Student: The target is the molybdopterin synthase sulfur carrier subunit from Rhodopirellula.

Target sequence: MNEPRSIEVLLFAGASEAADGADRVIVQSHENTTASDLMKQLADQYAALAPLAQRSRLAIDQKYVSPSHVIQPGAEVALIPPVSGG

Starting binder: SNFFFAVDKRFGKWLKKMVGNKSEEEIMAELPPEIREKIEKLKEKFEKAKEKGEDSKKEKKELVNLINKLAGENPEYMEYLMALAFDINAQ

Computed backbone of the complex, before any changes:
Amino acid sequence: MNEPRSIEVLLFAGASEAADGADRVIVQSHENTTASDLMKQLADQYAALAPLAQRSRLAIDQKYVSPSHVIQPGAEVALIPPVSGG
Amino acid sequence: SNFFFAVDKRFGKWLKKMVGNKSEEEIMAELPPEIREKIEKLKEKFEKAKEKGEDSKKEKKELVNLINKLAGENPEYMEYLMALAFDINAQ
């Protein structure tokens, strides 16, 4: 029961830079995708983001979630990269 | 360089939403005492310099650098600490 679903992932800071300045990417996914699933799909579909994704966290509707969290339709998804001090 | 605040204002606004648009005082109250105490010492220096009308750029940079370091060390408070750093850097 995994109908196709595109999920928009917001990018910030180093993640946006890695994606050539893009503010977001569209990840081809499915219904009932978990945060862990989405992270794998993001890294697979956007090779430039793969190294950073391993050190990043997903935030859903402005909250960090567990890897098993199921992403609901219409949820706001963001990739939150690690912080480096300046 | 402090590139994540100079070139990504969008991230700062998003982080503020993540913490419910809390004020600096409200954010500080959410932090563990040991983290809060470290920040308060430098925050007082920064606020004192500002109140005197002095160039407070050095104090601001020191404070933001401390907060960013703490954010890296304490991932469970990262959004609070980064939102705080964003607010301070905008001053």
């Amino acid at each position: 029961m995994n109908e196709p679903r595109s999920i928009e992932v917001l990018l910030f800071a180093g993640a946006s830079e890695a994606a050539d300045g893009a503010d977001r990417v569209i990840v081809q996914s499915h219904e009932n995708t978990t945060a862990s699933d989405l992270m794998k799909q993001l890294a697979d579909q956007y090779a430039a983001l793969a190294p950073l994704a391993q050190r990043s966290r997903l935030a859903i509707d402005q909250k960090y979630v567990s890897p098993s969290h199921v992403i609901q339709p219409g949820a706001e998804v963001a990739l939150i990269p690690p912080v480096s001090g300046g | 360089s402090n590139f994540f605040f100079a070139v990504d204002k969008r991230f700062g606004k998003w982080l503020k939403k993540m913490v419910g648009n809390k004020s600096e005082e409200e954010i500080m109250a959410e932090l563990p005492p040991e983290i809060r105490e470290k920040i308060e010492k430098l925050k007082e220096k920064f606020e004192k310099a500002k109140e005197k009308g002095e160039d407070s750029k050095k104090e601001k940079k020191e404070l933001v650098n401390l907060i960013n370091k703490l954010a890296g060390e304490n991932p469970e408070y990262m959004e609070y600490l980064m939102a705080l750093a964003f607010d301070i850097n905008a001053q």

Tutor: All structures and changes in binding here are computed predictions, not laboratory measurements.

Student: What does tyrosine in place of the binder's Arg10 do?

Tutor: It is expected to hurt. Arg10, in the first helix, forms a salt bridge with target Asp23, hydrogen-bonds to the backbone of target Leu11 and rests against target Phe12. The mutant has no reliable pose, perhaps because tyrosine lacks the positive charge.

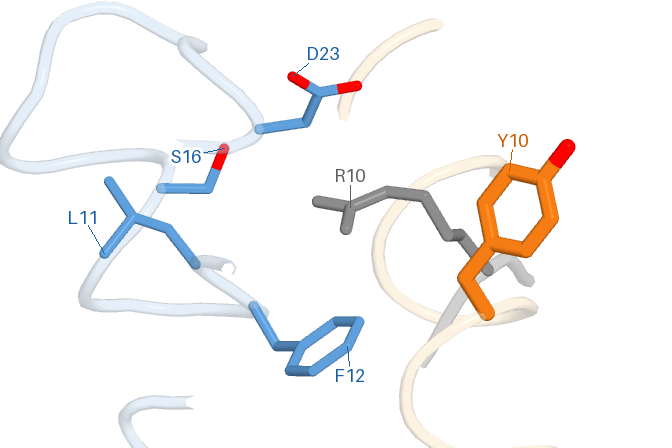
Tyrosine (orange) in place of Arg10 (gray), with target Leu11, Phe12 and Asp23 in blue. Only one of the repeated predictions is pictured each time, with dashes for its possible hydrogen bonds; some don't hold up in repeat predictions, and the text doesn't count them.

Student: And asparagine in place of Trp14?

Tutor: The calculation strongly disfavors it. Trp14 lies against the target's Phe12, Ala59, Gln62, Ala78 and Ile80 and hydrogen-bonds to its Glu76. Asparagine is probably too small and polar for this largely hydrophobic patch, and the binder's placement becomes uncertain.

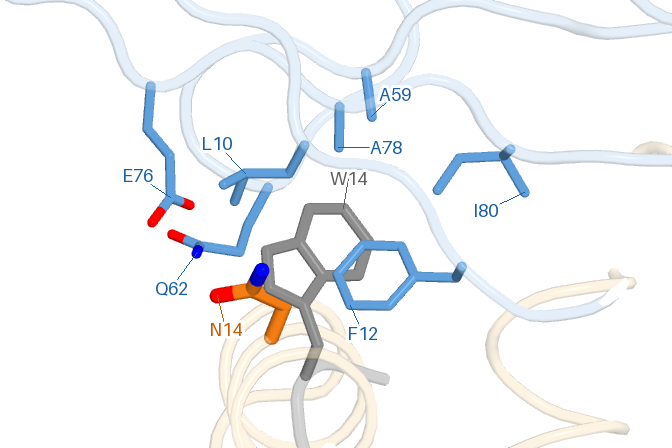
Asparagine in place of Trp14, overlaid on the parent's pose, with target Phe12, Glu76 and Ile80.

Student: What about proline in place of Glu79?

Tutor: The prediction is essentially unchanged, so the parent sequence stays. Glu79, in the fifth helix, touches target Tyr64, while proline makes no consistent contact. That touch alone seems to matter little.

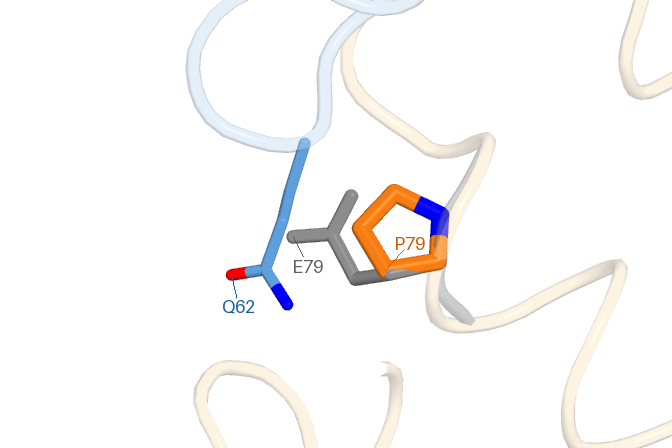
Proline in place of Glu79, with the parent overlaid on the mutant's pose and target Gln62 shown.

Student: Tyrosine in place of Trp14?

Tutor: This is expected to help greatly, and the mutant becomes the parent sequence. Tyrosine keeps most of tryptophan's contacts, including the hydrogen bond to target Glu76, and also packs against that residue. Binder Glu79 gains a hydrogen bond to the backbone of target Tyr64. The smaller ring may let the binder settle better.

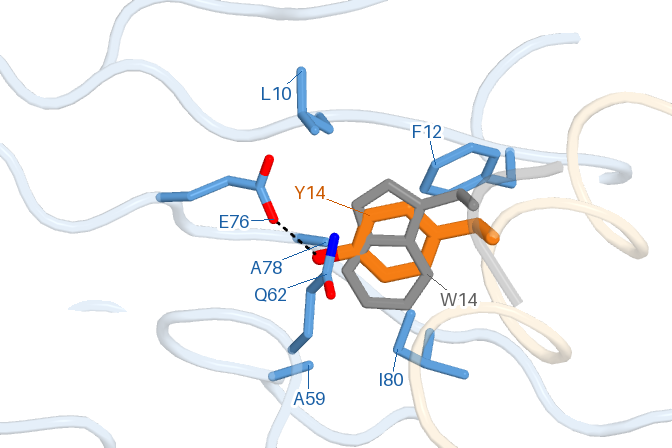
Tyrosine in place of Trp14, with target Phe12, Gln62, Glu76 and Ile80.

Student: Suppose we combine serine in place of Phe11, tryptophan in place of Val64, aspartate in place of Glu79 and glutamate in place of Asn89.

Tutor: Together they are strongly disfavored, and no dependable pose emerges. In the parent, Phe11 touches target Phe12, Ala13, Ile80 and Pro81, Val64 meets target Gly85, and Glu79 and Asn89 hydrogen-bond to the target's backbone. No single substitution can be blamed.

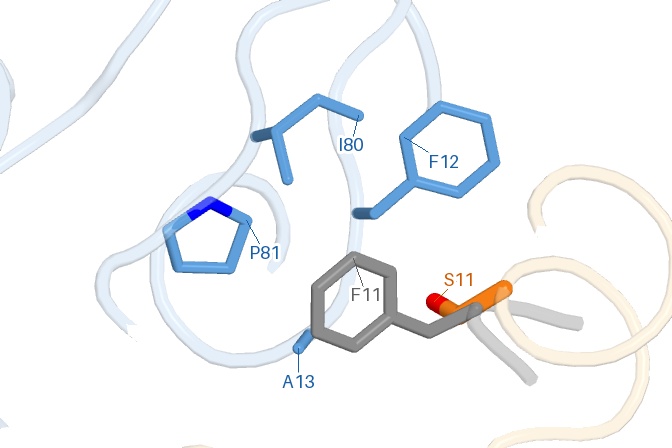
Serine in place of Phe11, with target Phe12, Ala13, Ile80 and Pro81.

Student: How does proline in place of Glu79 fare in this parent?

Tutor: Now it is expected to hurt. Proline touches target Tyr64 but cannot make glutamate's hydrogen bond to its backbone. The starting binder lacks that bond, which may explain its tolerance of proline.

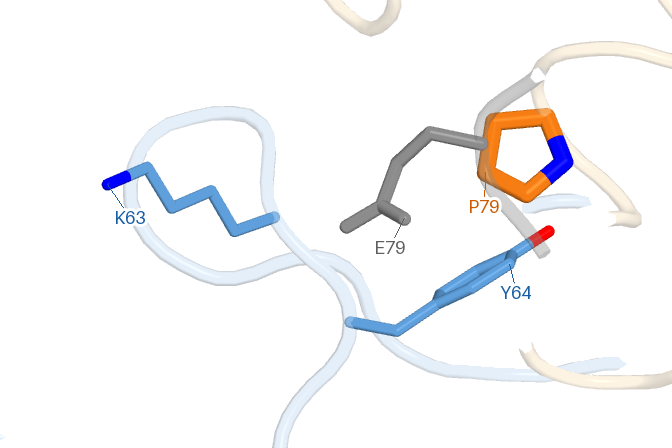
Proline in place of Glu79, with target Lys63 and Tyr64.

Student: Aspartate in place of Met18?

Tutor: That is heavily disfavored by the calculation. Met18, in the first helix, lies along target Gln62, Lys63 and Tyr64. A short, charged side chain probably cannot replace that packing, and the mutant cannot be placed with confidence.

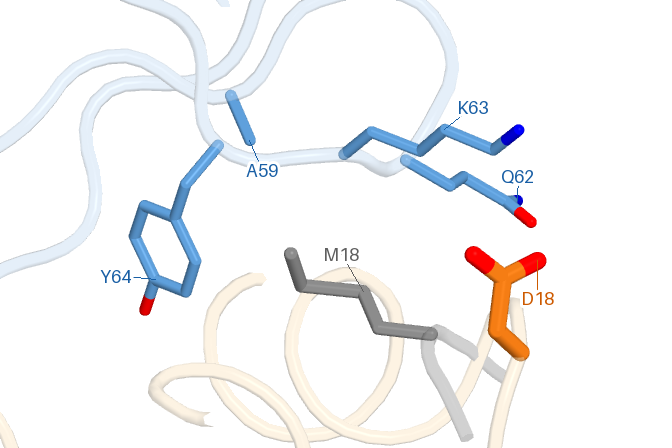
Aspartate in place of Met18, overlaid on the parent's pose, with target Gln62, Lys63 and Tyr64.

Student: What of asparagine in place of Arg10, leucine in place of Lys61, aspartate in place of Glu79 and arginine in place of Phe86?

Tutor: The set is expected to hurt badly. Asn10 still touches target Phe12 but loses the bonds to target Asp23 and Leu11, and the shorter Asp79 loses the hydrogen bond to target Tyr64. Binder positions 61 and 86 only graze the target either way, so the lost bonds are the likelier cause.

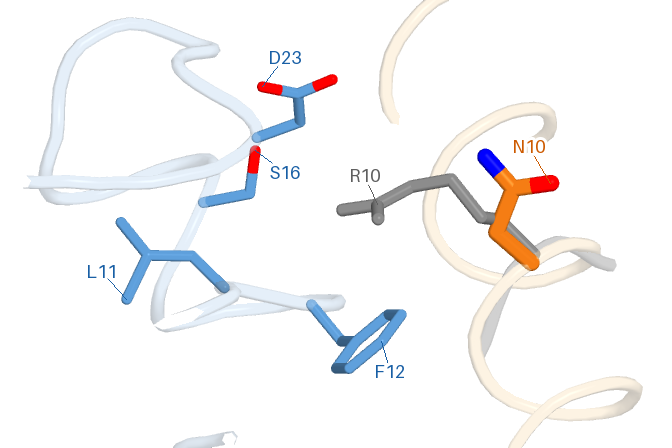
Asparagine in place of Arg10, with target Leu11, Phe12 and Asp23.

Student: And alanine in place of Arg10, isoleucine in place of Val64, glutamate in place of Asn68 and leucine in place of Glu79?

Tutor: The calculation strongly disfavors this mutant. The salt bridge to target Asp23 goes, along with hydrogen bonds to the target's backbone at Leu11, Tyr64 and Val83. The binder shifts and gains some packing on target Val83, apparently too little to compensate.

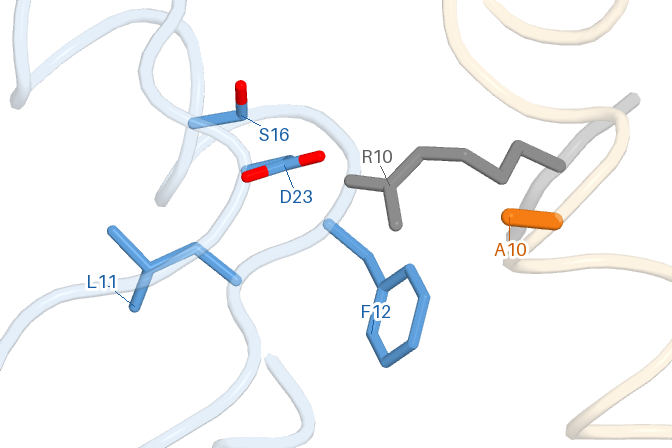
Alanine in place of Arg10, with target Leu11, Phe12 and Asp23.

Student: How about tyrosine in place of Arg10, serine in place of Tyr14, valine in place of Asn68 and tryptophan in place of Met82?

Tutor: They are expected to hurt severely, leaving no trustworthy pose. Three hydrogen-bonding side chains are replaced, as is Met82, which sits against target Tyr64 and Pro82. Their effects cannot be separated.

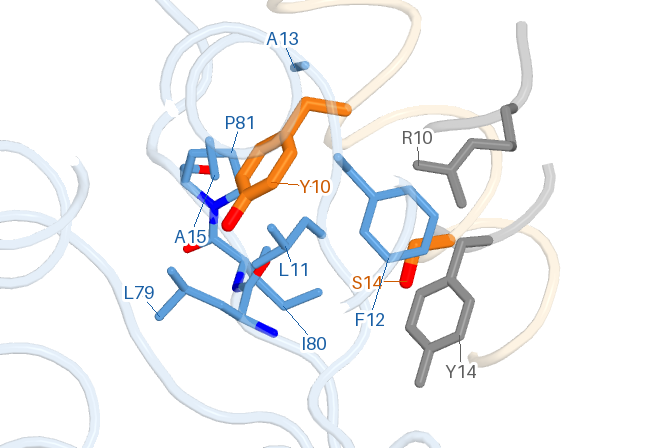
Tyrosine in place of Arg10 and serine in place of Tyr14, overlaid on the parent's pose, with target Leu11, Phe12 and Ile80.

Student: Glutamine in place of Phe11?

Tutor: The calculation favors it, and it joins the parent sequence. Glutamine gives up contact with target Ala13 and Ile80, keeps target Phe12 and Pro81, and adds a hydrogen bond to that proline's backbone. Binder Val64 also reaches target Val83. Satisfying a backbone carbonyl plausibly outweighs the lost hydrophobic contact.

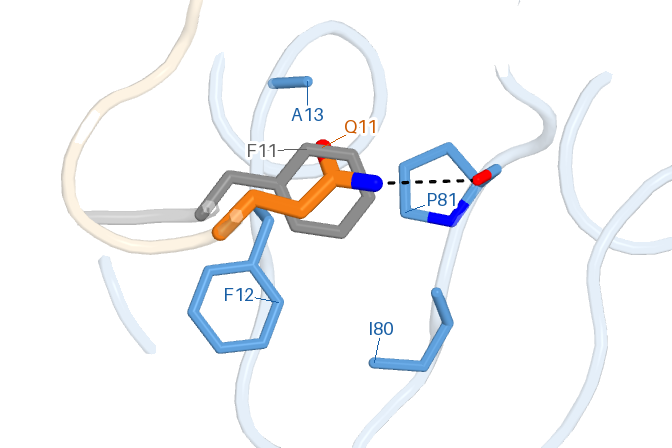
Glutamine in place of Phe11, with target Phe12, Ala13, Ile80 and Pro81.

Student: With Gln11 present, what does proline in place of Glu79 do?

Tutor: It is disfavored. Binder Tyr14 gains a contact with target Ala59, but the hydrogen bond to target Tyr64 is again lost, which probably matters more.

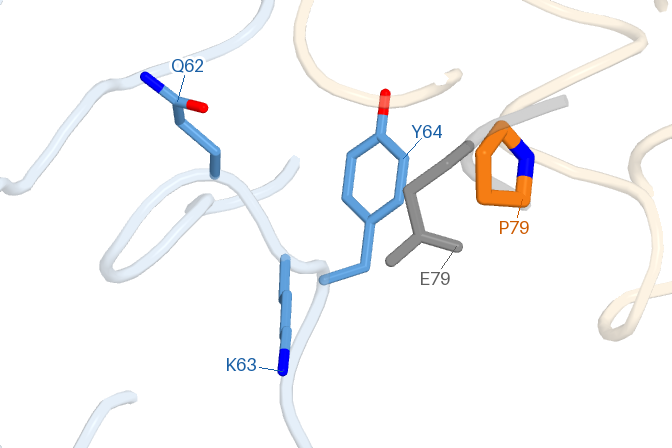
Proline in place of Glu79, with target Gln62, Lys63 and Tyr64.

Student: Consider glutamate in place of Arg10, phenylalanine in place of Gln11, methionine in place of Glu79 and glutamate in place of Asn89.

Tutor: This combination is expected to hurt greatly. Hydrogen bonds to the target's backbone disappear at Leu11, Tyr64, Pro81 and Ser84. Glu10 also loses the salt bridge to target Asp23 and may repel it, though each substitution's share is unknown.

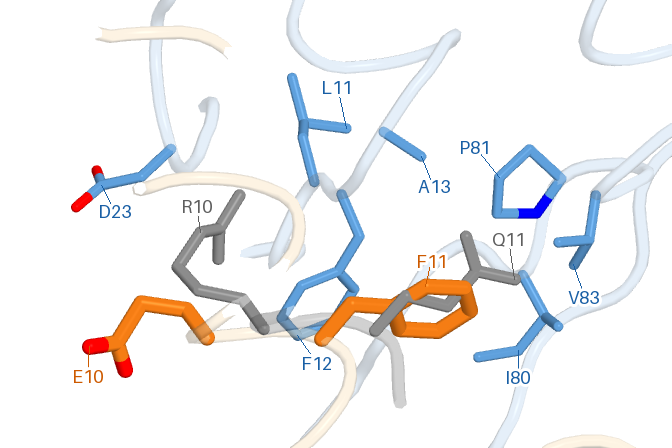
Phenylalanine in place of Gln11 and glutamate in place of Arg10, with target Phe12, Asp23 and Pro81.

Student: Leucine in place of Met18?

Tutor: Conservative as it looks, it is strongly disfavored. Leucine keeps target Gln62 and Tyr64 but misses target Ala59 and Lys63. Binder Glu79 loses its hydrogen bond, and binder Tyr14 its packing against target Glu76. Since aspartate also fares poorly, methionine's long, unbranched shape seems important.

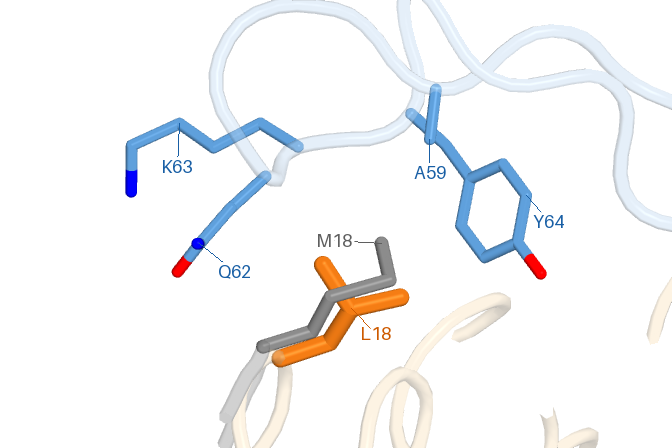
Leucine in place of Met18, with target Ala59, Gln62, Lys63 and Tyr64.

Student: What about phenylalanine in place of Ala85?

Tutor: It is expected to hurt a great deal. Ala85, in the fifth helix, sits against target Val83, whereas phenylalanine finds no lasting contact. Binder Lys61 and Val64 also lose contacts with the target's tail. The ring may be too bulky to let that tail lie close.

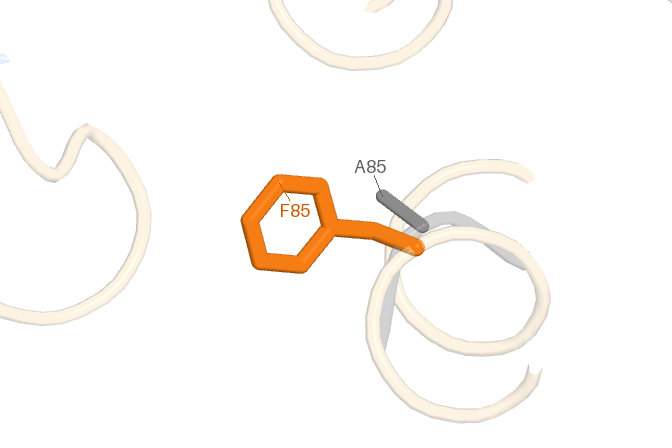
Phenylalanine in place of Ala85, with the parent overlaid on the mutant's pose and no target residue near enough to draw.

Student: And asparagine in place of Phe4, glycine in place of Ala6, arginine in place of Met78 and alanine in place of Asn89?

Tutor: The calculation favors this mutant, and all four are kept. Binder loop positions 4 and 6 make no persistent contact before or after. Arg78, like methionine, lies against target Arg57 and Tyr64, but brings like charges together, and Ala89 loses the hydrogen bond to target Ser84. Binder Asn68 and Met82 gain packing on target Pro82 while some other contacts lapse. These changes do not clearly explain the gain.

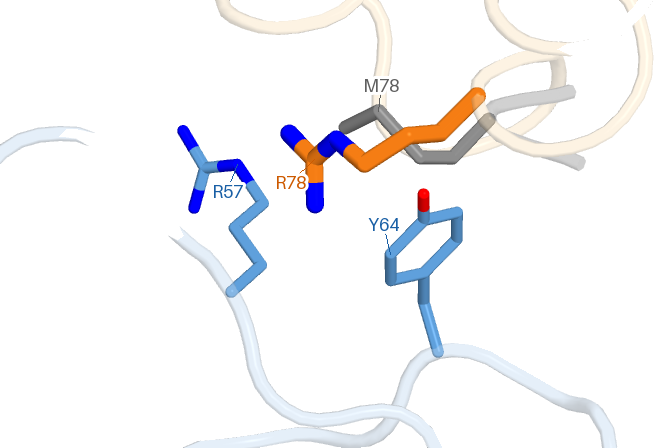
Arginine in place of Met78, with target Arg57 and Tyr64.

Student: Which design is best overall?

Tutor: That mutant, which is strongly favored over the start and has a confidently predicted interface. It carries Asn4, Gly6, Gln11, Tyr14, Arg78 and Ala89.

Its sequence: SNFNFGVDKRQGKYLKKMVGNKSEEEIMAELPPEIREKIEKLKEKFEKAKEKGEDSKKEKKELVNLINKLAGENPEYREYLMALAFDIAAQ

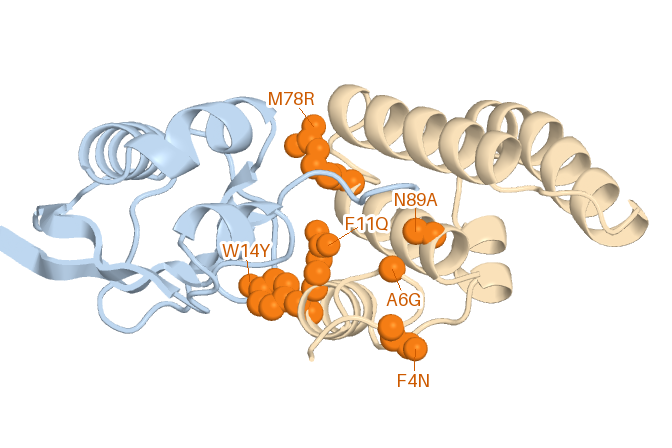
The whole complex, with the target pale blue, the binder pale orange and side chains changed from the start as orange spheres.

Student: So what does this target want from a binder?

Tutor: On the binder's first helix, the predictions favor arginine at 10 for target Asp23 and Leu11, glutamine at 11 for the backbone of target Pro81, tyrosine at 14 to cover the hydrophobic patch and bond to target Glu76, and flexible methionine at 18 along target Gln62 to Tyr64. On the fifth, they favor glutamate at 79 for the backbone of target Tyr64 and a small residue at 85 beside target Val83. Binder Val64, Asn68 and Met82 also meet the target's tail, though none is tested alone.

They argue against replacing Arg10, a small polar residue at 14, aspartate or leucine at 18, bulk at 85, and proline at 79 once glutamate makes its hydrogen bond there.